Biochemist: The target is the BspA family leucine-rich repeat surface protein from Campylobacter magnus.

Target sequence: SKVRDMIGMFHSCYYFNQPLDNWDVSSVEFMSFMFDTALSFNADISGWNVGRFTSVRSMFCCAKSFKQDISGWKLADERKKELHKGRNRYKYYDRNE

Starting minibinder: QFPDVSRATVLASAPAPGNGRRRVLRDGDEGYLVYQSPTRTRILAFPASDRDMLREARAVVRQ

The predicted pose of the binder on its target:
């Protein structure tokens, strides 16, 4: 089935760097914080079909290893400005039960 | 420390994958986007004054 929400999926996954090029993200509406502080992530996602108005706030904030060329994404220019917005006003908590 | 949101006001709530539930909460000046399932709890805390984040969080819950 279609996945529409990937908010924070790899947030603070300090060592994650697995290939994601085969993922179909064409129906994803929300990628906010997806790789925020994913310190080792640099998989090639240049071929992802990211929507023009996909929410991408802080998607790559503090993703210090990420160097892939995403200029080919059809993401609107006003959305591109959100990719690296700081997250220091936000706190993320994640706990296994 | 993991936040205690038990007294927060629920602004939006919907079922979520993994037998979970996603909620937008507010407690005074703090907003929260919460995912909770039998095996996992994830909370994004943000200032409640951040209207853009609050709108985005509500959209995530209502998608």
């Amino acid at each position: 089935s279609k996945v529409r929400d990937m908010i924070g999926m790899f947030h603070s996954c300090y060592y994650f760097n697995q290939p994601l090029d085969n993922w179909d993200v064409s129906s994803v509406e929300f990628m906010s914080f997806m790789f925020d502080t994913a310190l080792s992530f640099n998989a090639d996602i240049s071929g992802w079909n990211v929507g023009r108005f996909t929410s991408v706030r802080s998607m790559f904030c503090c993703a210090k290893s990420f160097k892939q060329d995403i200029s080919g994404w059809k993401l609107a220019d006003e959305r591109k400005k959100e990719l690296h917005k700081g997250r220091n006003r936000y706190k993320y908590y994640d706990r296994n039960e | 420390q993991f936040p205690d949101v038990s007294r927060a006001t629920v602004l939006a709530s919907a079922p979520a994958p993994g037998n979970g539930r996603r909620r937008v909460l507010r407690d005074g000046d703090e907003g929260y986007l919460v995912y909770q399932s039998p095996t996992r709890t994830r909370i994004l805390a943000f200032p409640a004054s951040d209207r853009d984040m609050l709108r985005e969080a509500r959209a995530v819950v209502r998608q």

Structural biologist: All structures and binding outcomes here are computed, not measured, and may be mistaken.

Biochemist: What does Q36R do to the binder?

Structural biologist: Q36, on strand 3, has no steady target partner. The mutant ranks about level with the starting design, which remains the parent. The arginine lies near target R95, a like charge that offers no attraction.

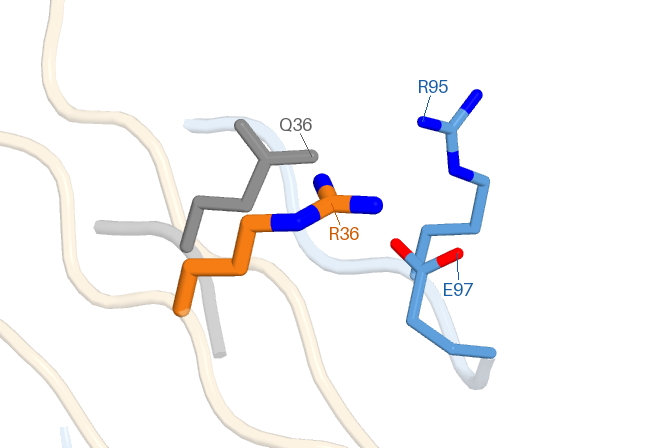
Q36R near target R95 and E97, with the old side chain gray, the new one orange and target residues blue. Each close-up shows one of several predicted models, with close polar atoms joined by dashes; the discussion ignores those that don't recur across predictions.

Biochemist: And Q1R+Q36R+T39K?

Structural biologist: Of the added loop positions, Q1 grazes target Y93, and T39 shares a backbone hydrogen bond with target E97. Predicted affinity is essentially unchanged. K39 keeps that bond, which needs no particular side chain, and neither arginine finds a firm partner.

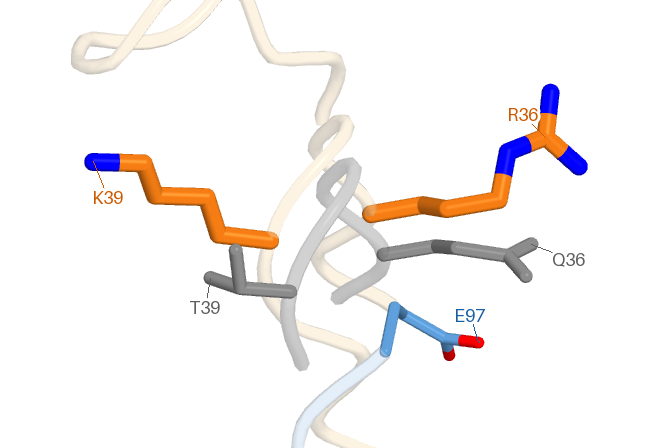
T39K and Q36R with target E97.

Biochemist: What about Q1R alone, at that glancing contact?

Structural biologist: It ranks much like the parent. Arginine also only skims target Y93, suggesting that this terminus contributes little.

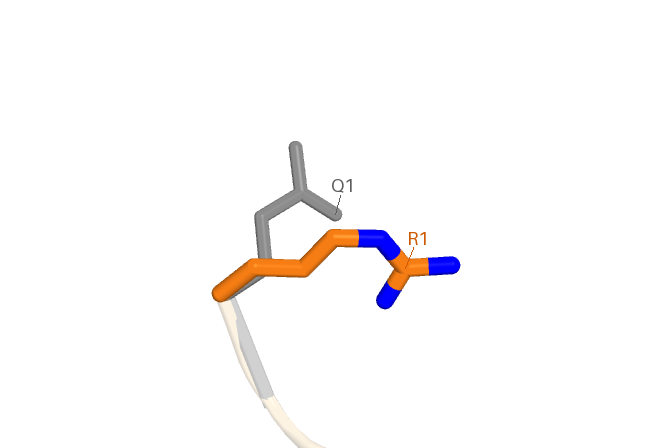
Q1R, with the old binder overlaid on the new pose and no target residue close enough to draw.

Biochemist: How does T39K+S49D+Q63L fare?

Structural biologist: All lie in loops: T39 bonds to target E97, S49 has no steady contact, and Q63 rests against target F30. The modelled interface improves, making this the parent. K39 keeps the backbone bond, D49 stays unpartnered, and L63 reaches target R4 and D5 as well as F30. Leucine's broader packing may help, but the substitutions arrive together, so none can claim the credit.

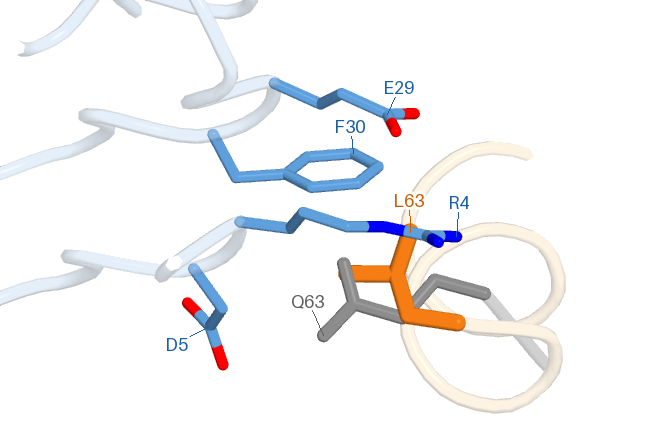
Q63L with target R4, D5, E29 and F30.

Biochemist: What happens with F2I?

Structural biologist: F2, in the opening loop, lies across target Y93, D94 and R95. The ranking hardly moves, so F2 stays. Isoleucine still meets target Y93 and R95, which is apparently enough.

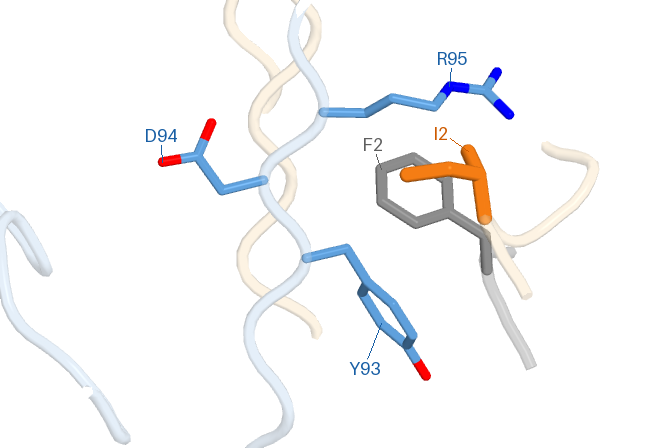
F2I with target Y93, D94 and R95.

Biochemist: And Q36R on this parent?

Structural biologist: Q36 still lacks a steady partner. This time the mutant is a better predicted binder and becomes the parent. R36 makes no lasting target contact either, so the contacts don't explain the gain.

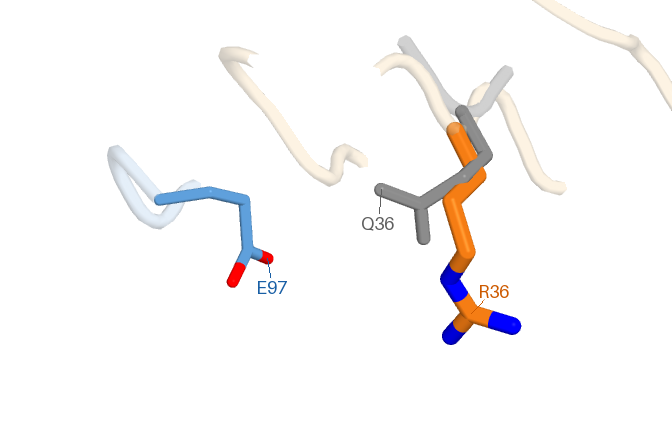
Q36R with target E97.

Biochemist: What does L44F do?

Structural biologist: L44 touches target F33 and Y92 from strand 4, which pairs with a target strand. Predicted affinity increases greatly, and F44 is carried forward. The ring keeps both partners and adds target I7 and G8, probably filling this hydrophobic patch more completely. Binder Y35 now hydrogen-bonds to target D5, and binder R42 to the backbone of target I7, although salt bridges from binder R42 to target D94 and binder D50 to target R57 disappear.

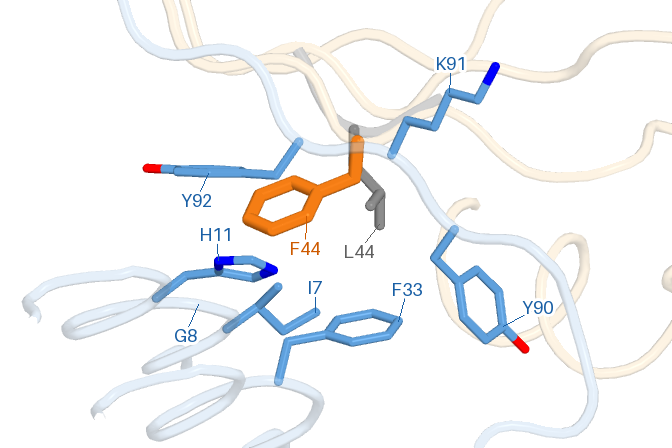
L44F with target I7, G8, F33 and Y92.

Biochemist: How about E56L, in the helix?

Structural biologist: E56 leans on target F30, hydrogen-bonds to target S32 and pairs with target R57. The modelled interface is about as good, and E56 stays. Leucine contacts target I7 instead, while binder D50 regains target R57, perhaps offsetting the lost polar bonds.

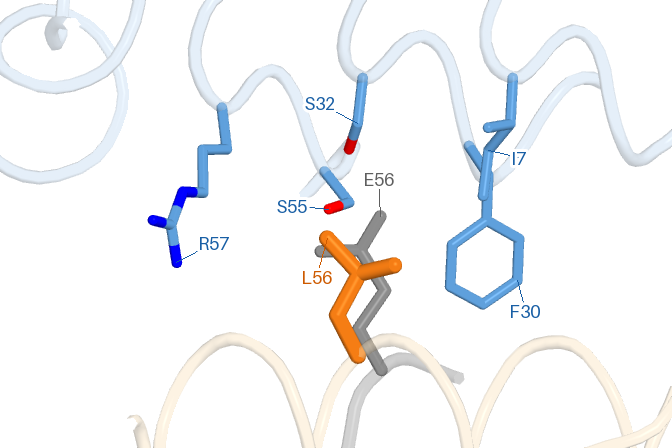
E56L with target I7, F30, S32 and R57.

Biochemist: And R40Q+F44I+L63E?

Structural biologist: R40, on strand 4, forms a salt bridge with target D94, F44 fills its patch, and L63 touches target R4 and F30. This mutant ranks far worse. Q40 only brushes the target, I44 retains just target Y92, and E63 has no steady partner. Losing the ring plausibly matters, given L44F, but each substitution gives something up.

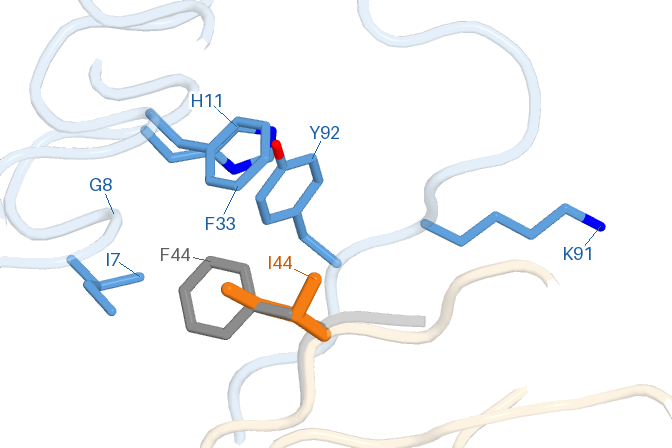
F44I with target I7, G8, F33 and Y92.

Biochemist: What about L33I?

Structural biologist: L33, on strand 3, only grazes target I7. Predicted affinity decreases sharply. Isoleucine loses that faint contact, which hardly explains so large an effect. Branching nearer the backbone might disturb the binder's own packing.

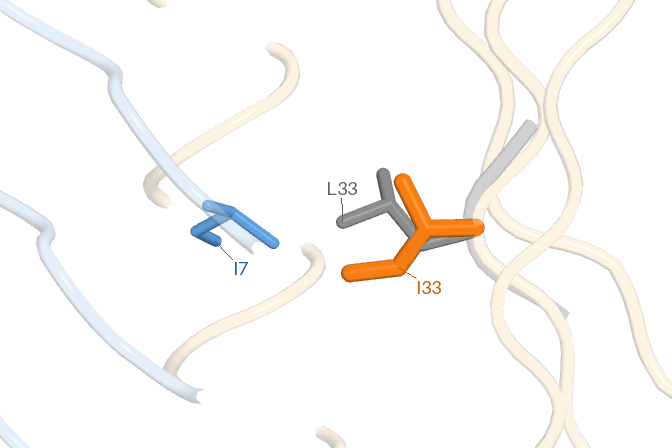
L33I with target I7.

Biochemist: And Y35K, along the same strand?

Structural biologist: Y35 lies against target D5 and hydrogen-bonds to it. The modelled interface deteriorates badly. Lysine forms a salt bridge with target D5 and touches target I7, but binder R42 loses its bond to that isoleucine's backbone, and binder M53 leaves target Y90. A flexible charged chain seems a poor replacement for the ring and its hydroxyl.

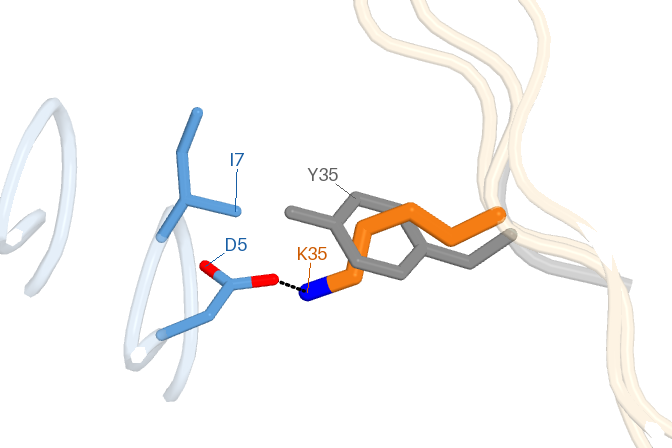
Y35K with target D5 and I7.

Biochemist: How does P38A+I43F+L63R compare?

Structural biologist: Loop residue P38 skims target E97, I43 on strand 4 holds target Y93 through backbone and side chain, and L63 meets target R4 and F30. It is a far poorer predicted binder. A38 and F43 keep similar contacts, while R63 pairs with target E29 but sits against the positive target R4. Repulsion may contribute, as may binder Y35 losing target D5, but no substitution is isolated.

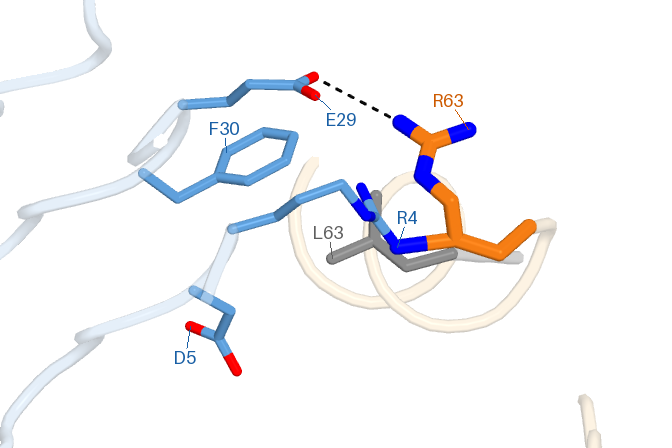
L63R with target R4, D5, E29 and F30.

Biochemist: What happens with R42Y?

Structural biologist: From strand 4, R42 hydrogen-bonds to the target's Y92 and I7 backbone, and lies against its Y92 and D94. The mutant ranks much worse. Tyrosine still touches target Y92 but bonds to target D36 instead, and binder R22 and Y35 both release target D5. Arginine's reach and hydrogen-bond donors probably hold this region in place.

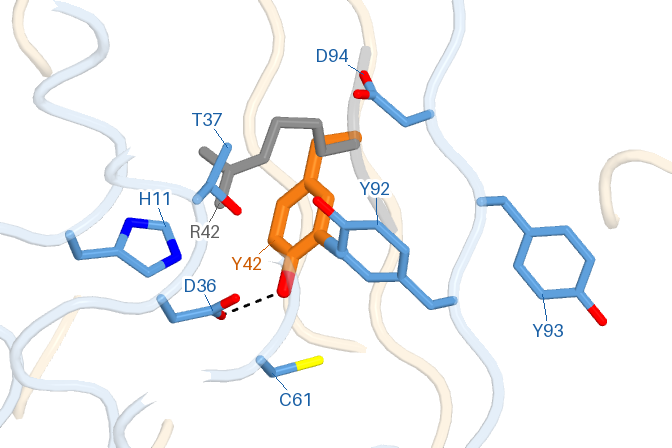
R42Y with target H11, D36, Y92 and D94, the old binder overlaid on the new pose.

Biochemist: And I43V?

Structural biologist: I43 has that backbone bond and side-chain contact with target Y93. Predicted affinity holds roughly steady, and the parent stays. Valine preserves both, so isoleucine's extra carbon appears dispensable.

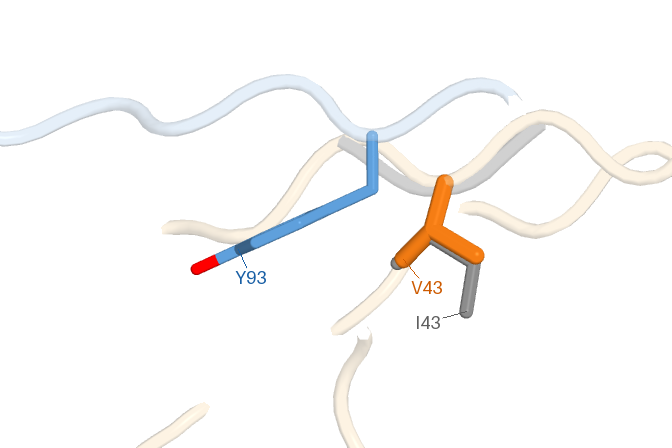
I43V with target Y93.

Biochemist: What does D50E do?

Structural biologist: D50, in the loop before the helix, makes a salt bridge with target R87 and a hydrogen bond to target Y90. The modelled interface deteriorates severely. Glutamate finds no steady partner, the binder shifts, and its R22 and Y35 lose target D5. With charge unchanged, side-chain length is the likely issue.

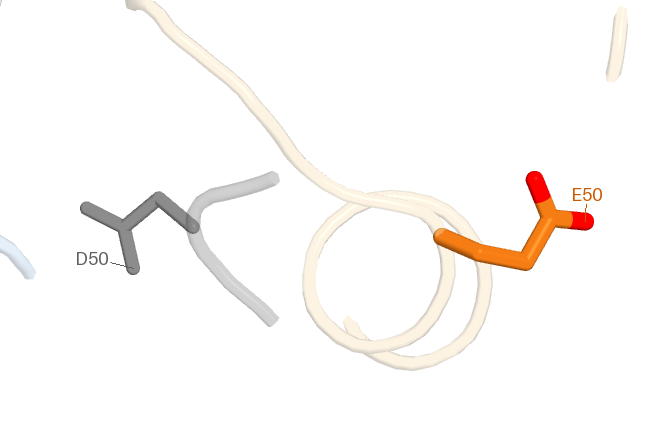
D50E, with the old binder overlaid on the new pose and no target residue near enough to show.

Biochemist: How about F2L+L33I+E56D?

Structural biologist: F2 spans target Y93 to R95, L33 brushes target I7, and E56 engages target F30, S32 and R57. Predicted affinity decreases. L2 keeps only target R95, I33 still brushes target I7, and D56 retains target F30 while bonding to target S55. Blame is hard to assign, and the drop is smaller than with L33I alone, so these effects may depend on context.

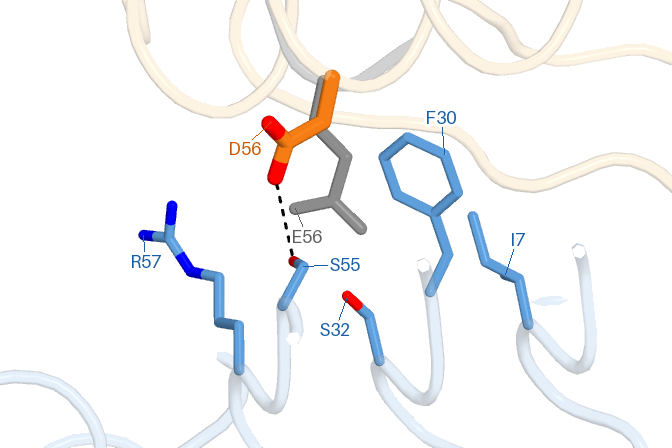
E56D with target F30, S32, S55 and R57.

Biochemist: And S37A+I43R+F44Y?

Structural biologist: S37, on strand 3, lightly touches target E97, I43 pairs with target Y93, and F44 sits among target I7, G8, F33 and Y92. The mutant ranks far worse. Its placement is too uncertain to read contacts from. Adding a charge and a hydroxyl at hydrophobic positions could be responsible, though neither is tested alone.

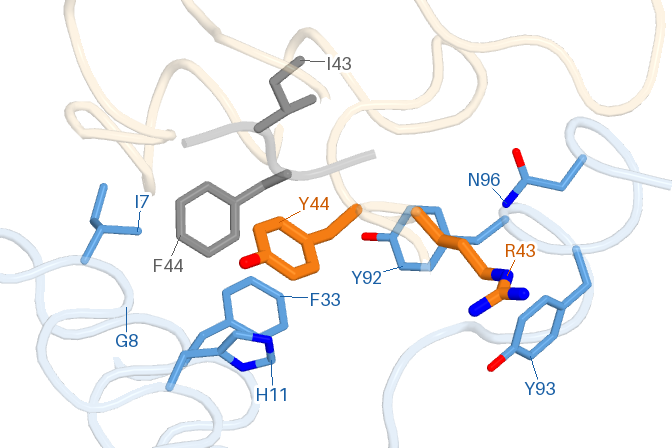
F44Y and I43R with target I7, F33, Y92 and Y93.

Biochemist: What about R22L?

Structural biologist: R22, on strand 2, forms a salt bridge with target D5. This is a much poorer predicted binder, with no reliable bound arrangement. Leucine cannot pair with aspartate, so that bridge may be an anchor.

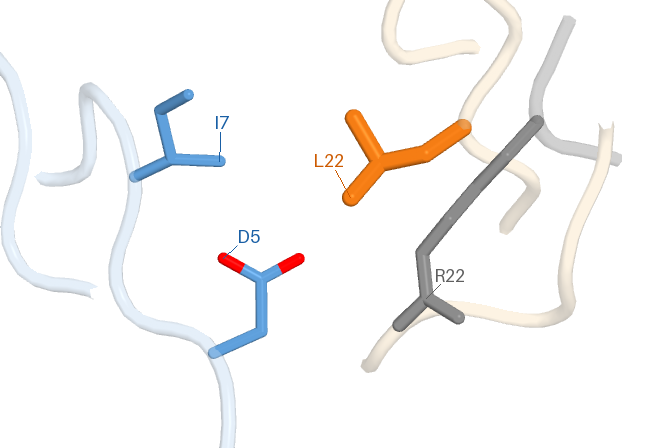
R22L with target D5 and I7.

Biochemist: Which design ranks best overall?

Structural biologist: The one carrying Q36R+T39K+L44F+S49D+Q63L, which ranks far better than the start and has a confidently predicted interface.

Its sequence: QFPDVSRATVLASAPAPGNGRRRVLRDGDEGYLVYRSPKRTRIFAFPADDRDMLREARAVVRL

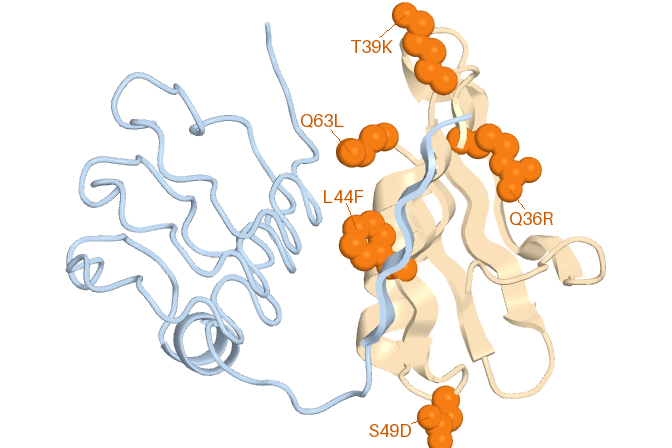
The whole final complex, with the target pale blue, the binder pale orange and side chains that differ from the start as orange spheres.

Biochemist: So what does this target want from a binder?

Structural biologist: The predictions favor backbone pairing between binder residues 39 to 45 and the target's K91 to E97 stretch, with phenylalanine at 44 filling the patch of target I7, G8, F33 and Y92. Around it, they favor arginine at 22 and tyrosine at 35 for target D5, arginine at 42 for target I7 and Y92, and the short aspartate at 50 for target R87 and Y90. The binder's helix covers target F30 and F33. Leucine at 63 looks suitable, though it is never isolated, while L33 and, in this background, R36 are preferred for unclear reasons.

Binder positions 1, 2, 43 and 56 tolerate arginine, isoleucine, valine and leucine, respectively. The predictions argue against disturbing the network around target D5 and, more tentatively, against charges at 43 or 63 and isoleucine or tyrosine at 44. Nor is a conservative substitution necessarily safe: L33I and D50E each cost a great deal of predicted affinity.